# Editing a minibinder against nucleoside diphosphate kinase

The target, nucleoside diphosphate kinase: MSNTKERTFICIKPDAVQRGLIGKIFERFEQRGYKLVAMKMLKATKSHLEIHYQELQGKPFFNDLVGYMSSGPVIAMVWEGLDVVKQARQMLGATNPLNSMPGTIRGDFSIQTGRNIVHGSDSLPSAEREITHWFKPEELCEWSSATATWVYE

The starting 69-residue minibinder: QAANYSMDDLEAALEIFFLMAERGDPDNEDFERALEEFLEELESSPDDDDEYVEDFREVLELFRKARSQ

Co-folded model of the target and the binder:
Amino acid sequence: MSNTKERTFICIKPDAVQRGLIGKIFERFEQRGYKLVAMKMLKATKSHLEIHYQELQGKPFFNDLVGYMSSGPVIAMVWEGLDVVKQARQMLGATNPLNSMPGTIRGDFSIQTGRNIVHGSDSLPSAEREITHWFKPEELCEWSSATATWVYE
Amino acid sequence: QAANYSMDDLEAALEIFFLMAERGDPDNEDFERALEEFLEELESSPDDDDEYVEDFREVLELFRKARSQ
Repeated sequence: MSNTKERTFICIKPDAVQRGLIGKIFERFEQRGYKLVAMKMLKATKSHLEIHYQELQGKPFFNDLVGYMSSGPVIAMVWEGLDVVKQARQMLGATNPLNSMPGTIRGDFSIQTGRNIVHGSDSLPSAEREITHWFKPEELCEWSSATATWVYE
Repeated sequence: QAANYSMDDLEAALEIFFLMAERGDPDNEDFERALEEFLEELESSPDDDDEYVEDFREVLELFRKARSQ
């Protein structure tokens, strides 16, 4: 039996907020049967993003990356369920939306890599780090889904 | 000793380079050089993801085409 308490970090990027895609992206996770554990809208500070992207510090493009991601509000989210880190990545599609299959978030809603609307953690260690960086423990909600027995045996 | 980038790091780098290439910034030669340096770093690492390396080559060609007008 696999871990149904696995969690991942999903971030709706500034371009998706401007395009009004928050609901469309959010709906994909709910309809799949994943459980929302945390959600907030914020304009991240540059210092917050510098830590998030810390392995890229010193690169010539680092400030432009931080500048873009701090240019407008984002929606930070935590989703819980079986295999959610890997499944969320598959649901997002490829980094380049032109290589993303129809039915994925990027394949359905984006065209260019520089405007690819959404981020999802690439591994369990990354998910744990990103969740703790973006959310305080008290912002993670413990609750029981009334429909859990219809999603999991 | 060189950084072993996560997929998230590689994706973030790729995303910003595509955004810069499509922007048509007057500083495109600086960004092109930065991309050449980053790509060289990735190609020298034995545990690179070949998928991302090809994507970085693609955006480098976008910079080069823009410069050669």

The site had two chemical characters. Target Y53, L56, P60, F61, L65 and Y68 offered a largely hydrophobic surface, edged by K59 and D64. Target K13, R89, T95, R106, N116 and D122 formed a polar region rich in charge. The binder laid its first helix across both, while its second helix lay against target K59 to D64.

Structures and outcomes were all computed, so every change in binding here is a prediction rather than a measurement. Each mutant was made from the template, the best design up to that point, and compared with it.

## 1. F18->W, A34->R and F38->Y

Binder F18, on the first helix, rested against target T113. On the second, A34 met target P60, and F38 met target K59 and F61. Changing all three was predicted to diminish binding sharply, and the starting design remained the template. The mutant could not be placed reliably on the target. Each side chain had grown, so crowding was plausible, but no single edit could be blamed.

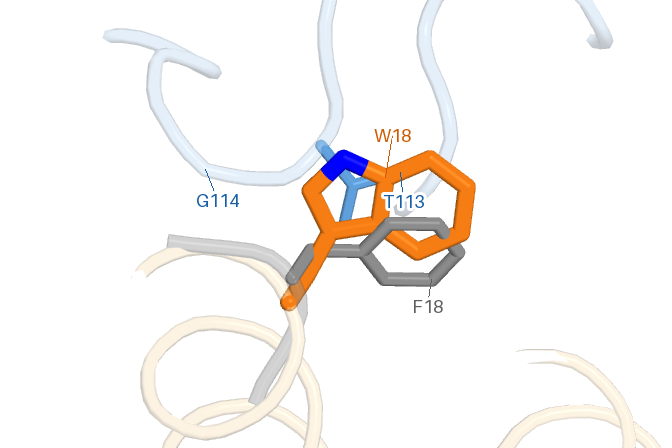
Binder F18->W near target T113 and G114, with the old side chain gray, the new one orange and target residues blue. These views use one predicted model apiece and draw its polar contacts as dashes; the discussion ignores those that don't recur across predictions.

## 2. M7->Q

At the start of the first helix, binder M7 lay against target D122 and hydrogen-bonded to it through the backbone. Glutamine was predicted to boost binding and entered the template. It kept both contacts and added a hydrogen bond to target R89. An amide probably suited these charged surroundings better than a greasy thioether.

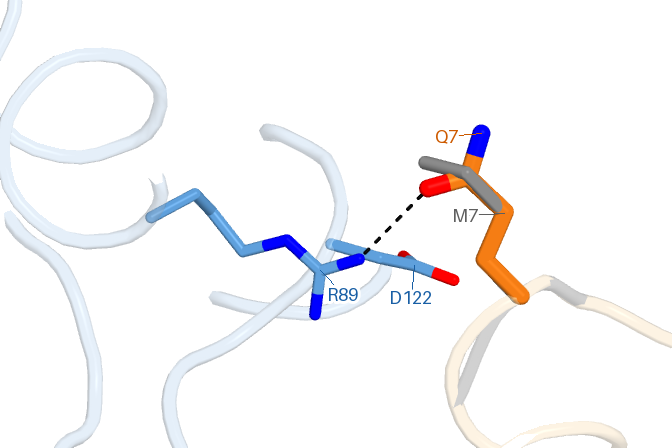
Binder M7->Q with target R89 and D122.

## 3. Y5->E

Binder Y5, in the opening loop, leaned on target L56 and K59 and hydrogen-bonded to the lysine. Predicted binding diminished with glutamate, so the tyrosine stayed. Binder E5 had left those partners and only grazed target D122 and S126, suggesting that the ring had helped seat the loop.

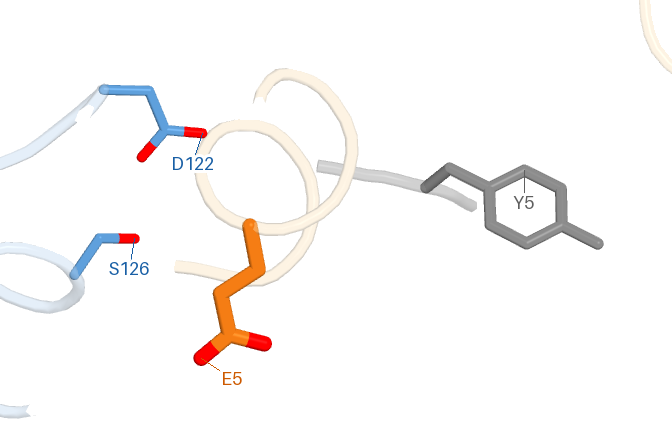
Binder Y5->E near target D122 and S126, with the old binder overlaid on the new pose.

## 4. E11->Q

Binder E11 formed a salt bridge with target R89, and both touched and hydrogen-bonded to target T95. The amide was predicted to diminish binding greatly and was dropped. Binder Q11 still hydrogen-bonded to both partners, but the salt bridge was gone. Since the two side chains are nearly identical in shape, the lost charge was the likely cause.

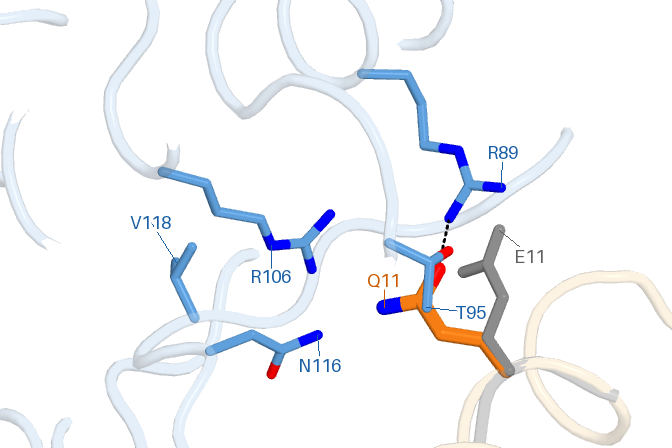
Binder E11->Q among target R89, T95, R106, N116 and V118.

## 5. I16->V

Binder I16 nestled against target F61, D64 and L65. Shortening it to valine diminished predicted binding, and the template kept isoleucine. Valine reached the same residues, but with one carbon fewer it presumably filled the space less snugly.

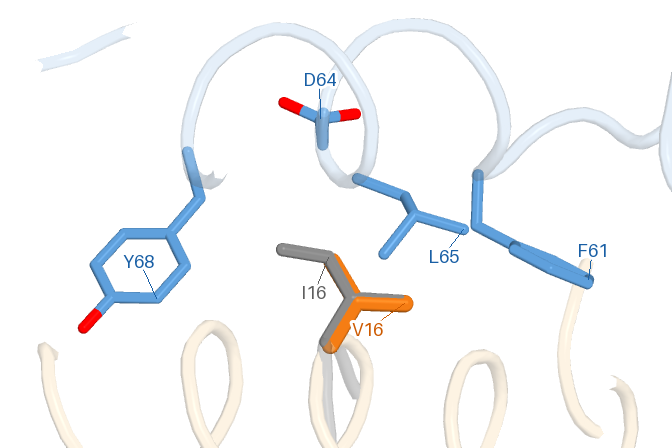
Binder I16->V against target F61, D64, L65 and Y68.

## 6. L14->M, E41->F and Y52->W

Binder L14 contacted target T113, binder E41 formed a salt bridge with target K59, and binder Y52, on the third helix, brushed target R89 and T95. Together these edits were predicted to diminish binding severely, and none was kept.

The tryptophan settled on target T95, but the methionine only skimmed T113 and the phenylalanine found no lasting partner. Other contacts shifted too: binder Q7 lost its hydrogen bond to target R89, and binder F31 moved from target D64 to P60. This suggested a broader disturbance that could not be assigned to one edit.

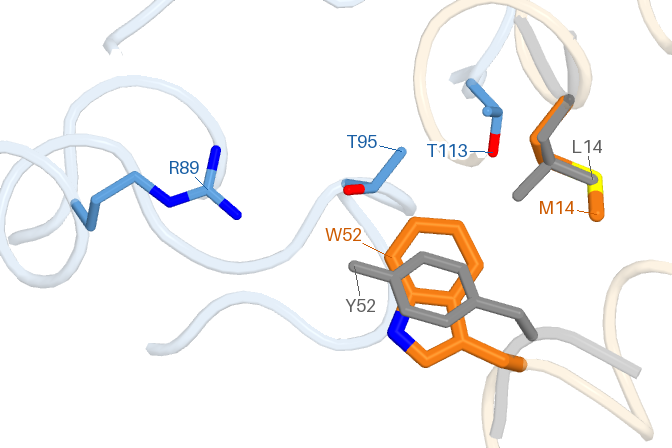
Binder L14->M and Y52->W with target R89, T95 and T113.

## 7. L14->T and F38->I

Binder L14 sat beside target T113, while binder F38 covered target K59 and F61. Modelled binding diminished steeply with the pair, which was discarded. No trustworthy pose emerged. The smaller, beta-branched residues may have weakened packing or the helices themselves, but there were no contacts to check this against.

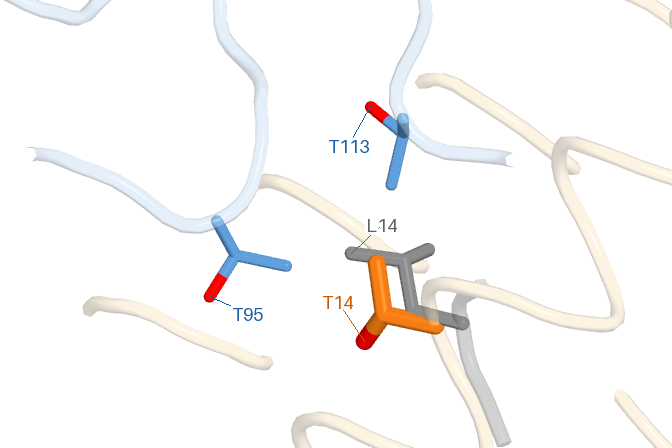
Binder L14->T near target T95 and T113.

## 8. M20->L

Binder M20 lay against target D64. Leucine was predicted to boost binding and was carried forward. It touched the same residue, so the contacts did not explain the gain. Leucine has fewer rotatable bonds and may have cost less to hold in place.

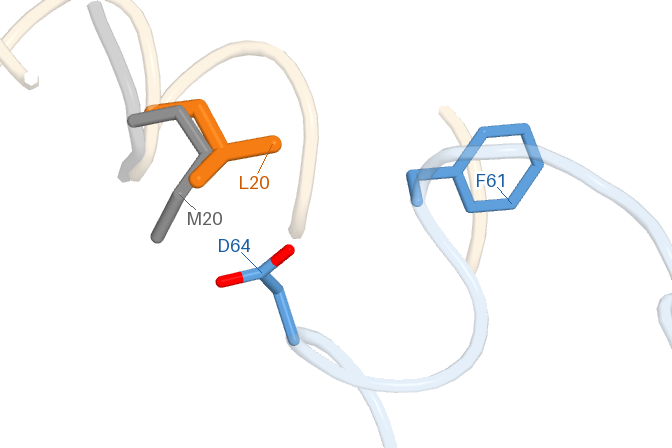
Binder M20->L beside target F61 and D64.

## 9. Y5->H and I16->E

Binder Y5 engaged target L56 and K59, and binder I16 sat among target F61, D64 and L65. The prediction was for greatly diminished binding, and the template stood. The complex had no dependable pose. Placing a carboxylate against hydrophobic residues and beside an aspartate seemed the likelier problem, although this mutant did not separate the edits.

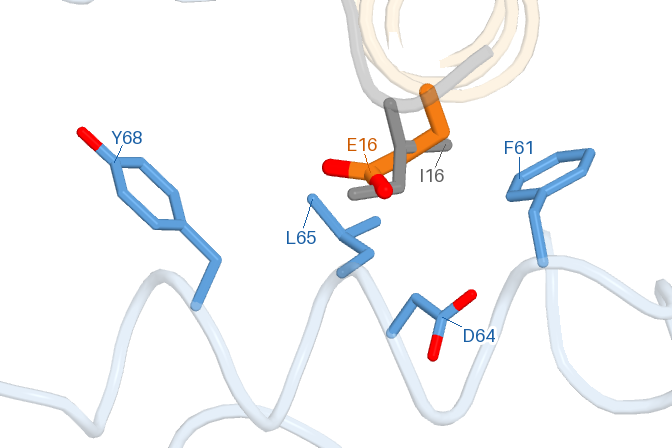
Binder I16->E with target F61, D64, L65 and Y68.

## 10. D8->S and F31->L

Binder D8 made a salt bridge with target R89 and contacted H119, S121 and D122, but its charge lay close to the target acids D122 and E130. Binder F31 rested on target D64. This pair boosted predicted binding, and both edits joined the template.

Serine gave up the salt bridge and hydrogen-bonded to target D122 through backbone and side chain, while leucine only grazed target D64. Relief of repulsion between acids was an attractive explanation, though the leucine may also have contributed.

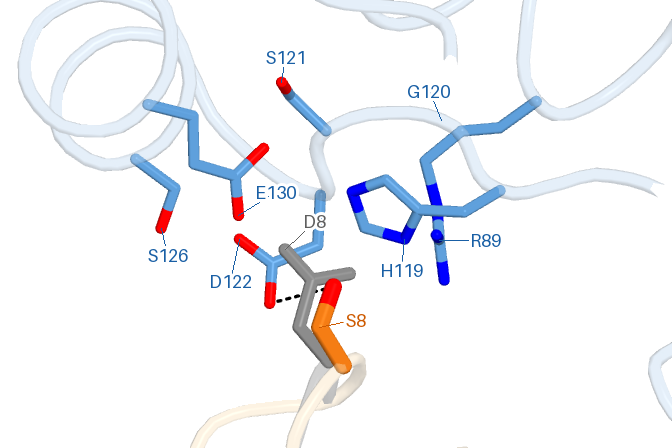
Binder D8->S amid target R89, H119, S121, D122 and E130.

## 11. E15->Q, F17->M and L19->Q

Binder E15 formed a salt bridge with target K13 and contacted T95 and N116. Binder F17 touched target F61, and binder L19 touched target Y68 and G114. Predicted binding was essentially unchanged, and the edits were not adopted.

Binder Q15 hydrogen-bonded to target K13, the methionine stayed on target F61, and binder Q19 added a hydrogen bond to the backbone of target G114. A salt bridge formed between binder R23 and target D64 as the one from binder E41 disappeared. Gains and losses may have cancelled.

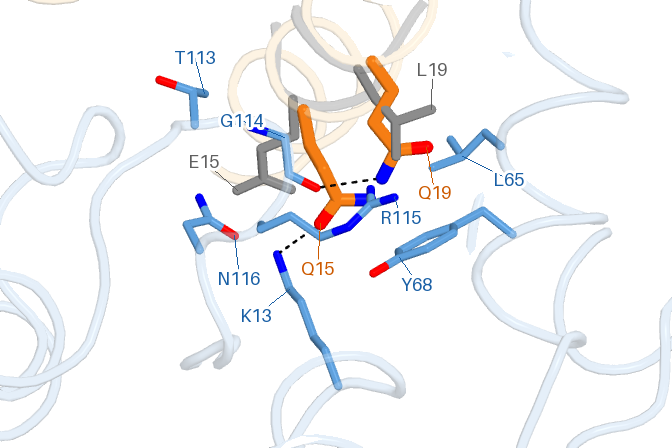
Binder E15->Q and L19->Q with target K13, Y68, G114 and N116 among their neighbours.

## 12. Q7->P, F17->L and A34->E

Binder Q7 hydrogen-bonded to target R89 and D122, while binder F17 and A34 met target F61 and P60, respectively. The three edits left computed binding about level, so the template was retained.

Each new residue kept its packing partner. Proline lost the hydrogen bonds, but binder E15 gained a salt bridge with target R106. That bridge, or proline's ease at the start of a helix, may have compensated.

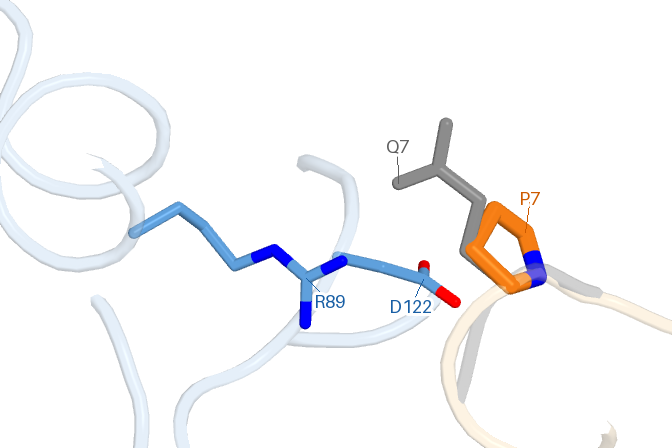
Binder Q7->P beside target R89 and D122.

## 13. L14->K and A34->L

Binder L14 now only brushed target T95 and T113, and binder A34 still faced target P60. Binding was predicted to diminish heavily, and both edits were set aside. Without a reliable pose, the cause remained uncertain. Lysine may have disturbed the binder's own packing, or leucine may have fitted poorly against the proline.

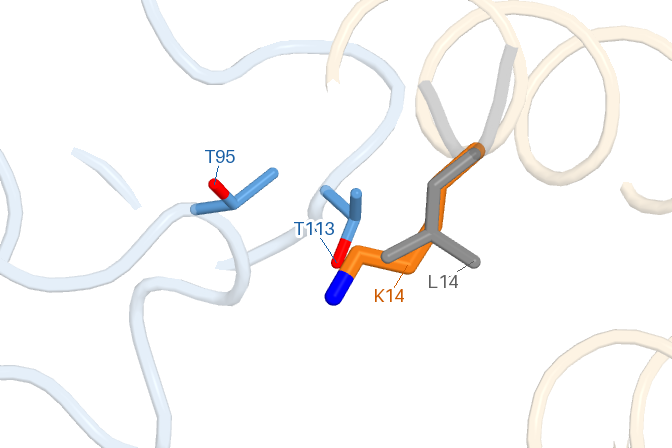
Binder L14->K near target T95 and T113.

## 14. L14->I, P26->S and A34->T

Binder L14 lightly touched target T95 and T113, binder P26 lay in a loop without a stable target partner, and binder A34 met target P60. The combination was predicted to boost binding and became the template.

Threonine reached target F61 as well as P60, whereas the other two positions gained nothing directly. Elsewhere, binder E15 bridged to target R106, binder E22 hydrogen-bonded to the backbone of target G114, and binder D30 met target P60, although binder E41 lost its salt bridge. The helices may have seated better, but the credit belonged to the set.

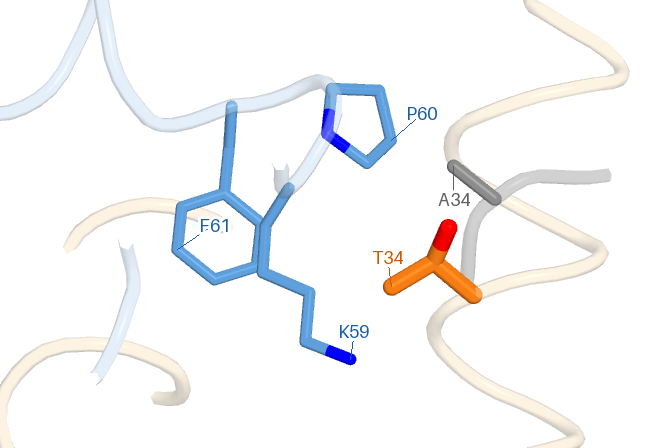
Binder A34->T against target K59, P60 and F61.

## 15. S8->Y

Binder S8 held target D122 through backbone and side-chain hydrogen bonds. Tyrosine diminished predicted binding and was not kept. It reached target H52, Y53 and H119, but the side-chain bond to D122 vanished, as did the bond from binder Q7 to target R89. The ring's new contacts apparently did not repay the disruption of this polar network.

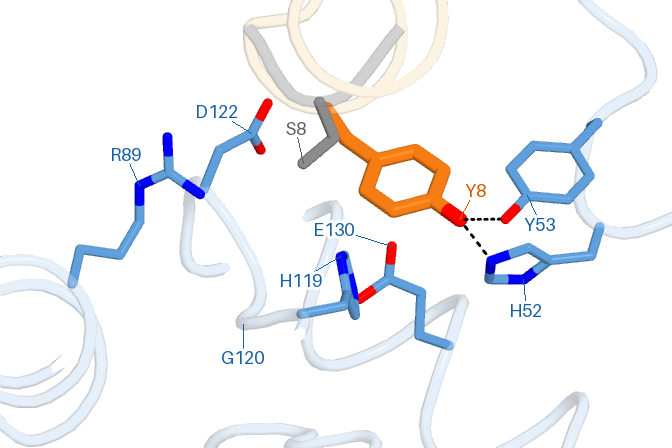
Binder S8->Y among target H52, Y53, R89, H119 and D122.

## 16. D49->W

Binder D49 occupied a loop with no persistent target contact. Tryptophan made no appreciable difference to predicted binding and was left out. Although binder D9 picked up target E55, the new ring found no partner, probably because it lay too far away.

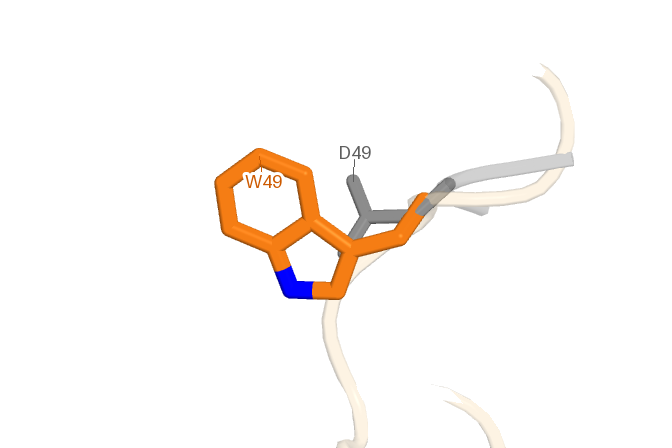
Binder D49->W, with no target residue near enough to draw.

## 17. Y5->H and L19->I

Binder Y5 lay on target L56 and hydrogen-bonded to K59, while binder L19 met target Y68 and G114. Modelled binding held roughly steady, and the template did not change.

Isoleucine kept the leucine's partners, and histidine stayed in light contact with target E55, L56 and K59. Among other shifts, binder E51 gained a hydrogen bond to the backbone of target T95, and binder E15 lost target R106. Histidine may have preserved enough of the ring's role, as glutamate had not.

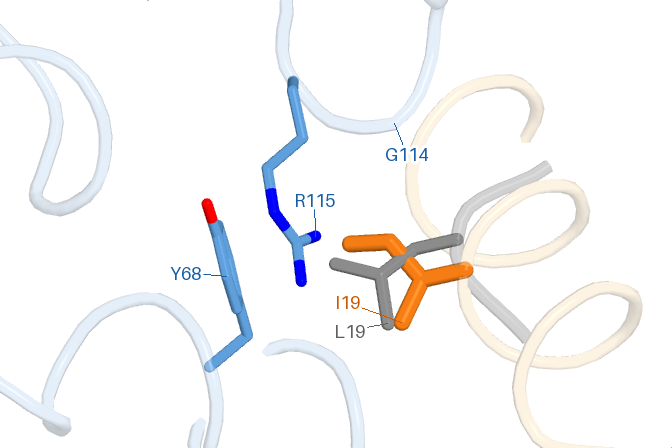
Binder L19->I beside target Y68, G114 and R115.

## 18. A3->P and D27->N

Binder A3 and D27 were loop residues with no regular hold on the target. Binding was predicted to stay much the same, and neither edit was retained. Binder D9 again touched target E55, but both new side chains remained off the interface, which probably explained the indifference.

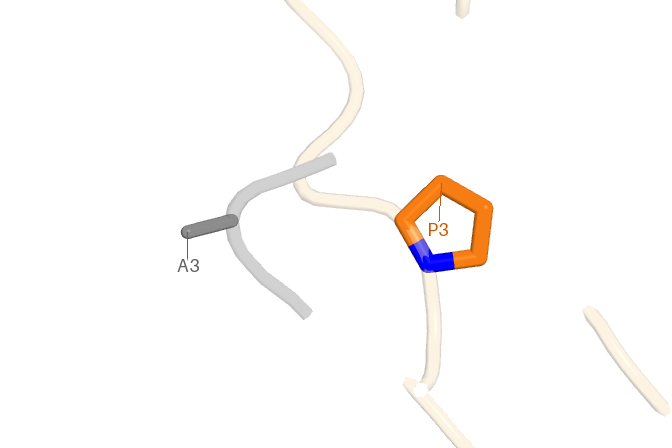
Binder A3->P, with the old binder overlaid on the new pose and no target residue near enough to draw.

## 19. D27->N

Binder D27, which lacked a consistent target partner, was now edited alone. Predicted binding again scarcely moved, and the aspartate stayed. Asparagine made no lasting contact either, suggesting that this charge mattered little.

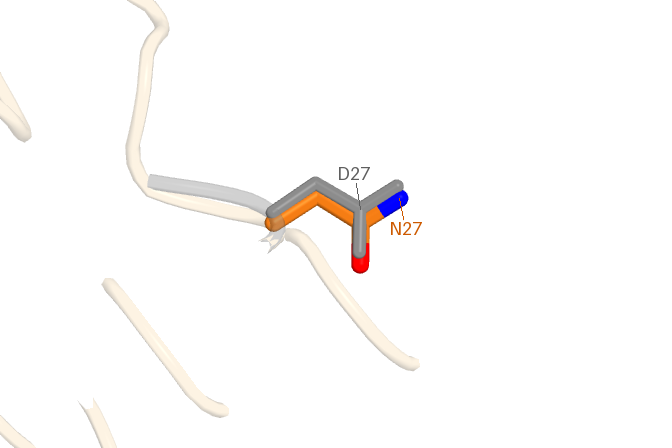
Binder D27->N, with no target residue within drawing distance.

## What the target wanted

The best design was mutant 14, which carried M7->Q, D8->S, L14->I, M20->L, P26->S, F31->L and A34->T. Together these were predicted to boost binding greatly over the start, with a confidently modelled interface.

Its sequence: QAANYSQSDLEAAIEIFFLLAERGDSDNEDLERTLEEFLEELESSPDDDDEYVEDFREVLELFRKARSQ

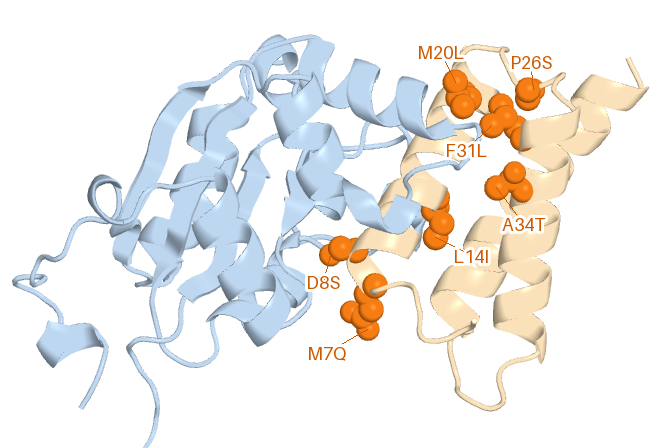
The final complex, with the target pale blue, the binder pale orange and side chains that differ from the start as orange spheres.

The first helix carried most of the interface. In the polar region, the predictions favored a glutamate at binder position 11 facing target R89, and neutral hydrogen-bonding residues near target D122: glutamine at binder position 7 and a small serine at 8. Binder E15 paired with target K13 and R106, though glutamine was tolerated there alongside other edits.

On the hydrophobic side, they favored a full-sized isoleucine at binder position 16 against target F61 and L65, leucine at 20, and a ring at 5 near target L56 and K59. Binder positions 17 and 19 accepted substitutes within combined edits. From the second helix, binder L31, T34 and F38 covered the target's K59 to F61 stretch.

The predictions argued against neutralizing binder position 11, shortening 16, or putting tyrosine at 8 or glutamate at 5. An acid at 16, replacements for F38, and anything tried at 14 besides leucine or isoleucine also fared badly, though always in company with other edits. Editing only loop residues away from the target brought no predicted benefit.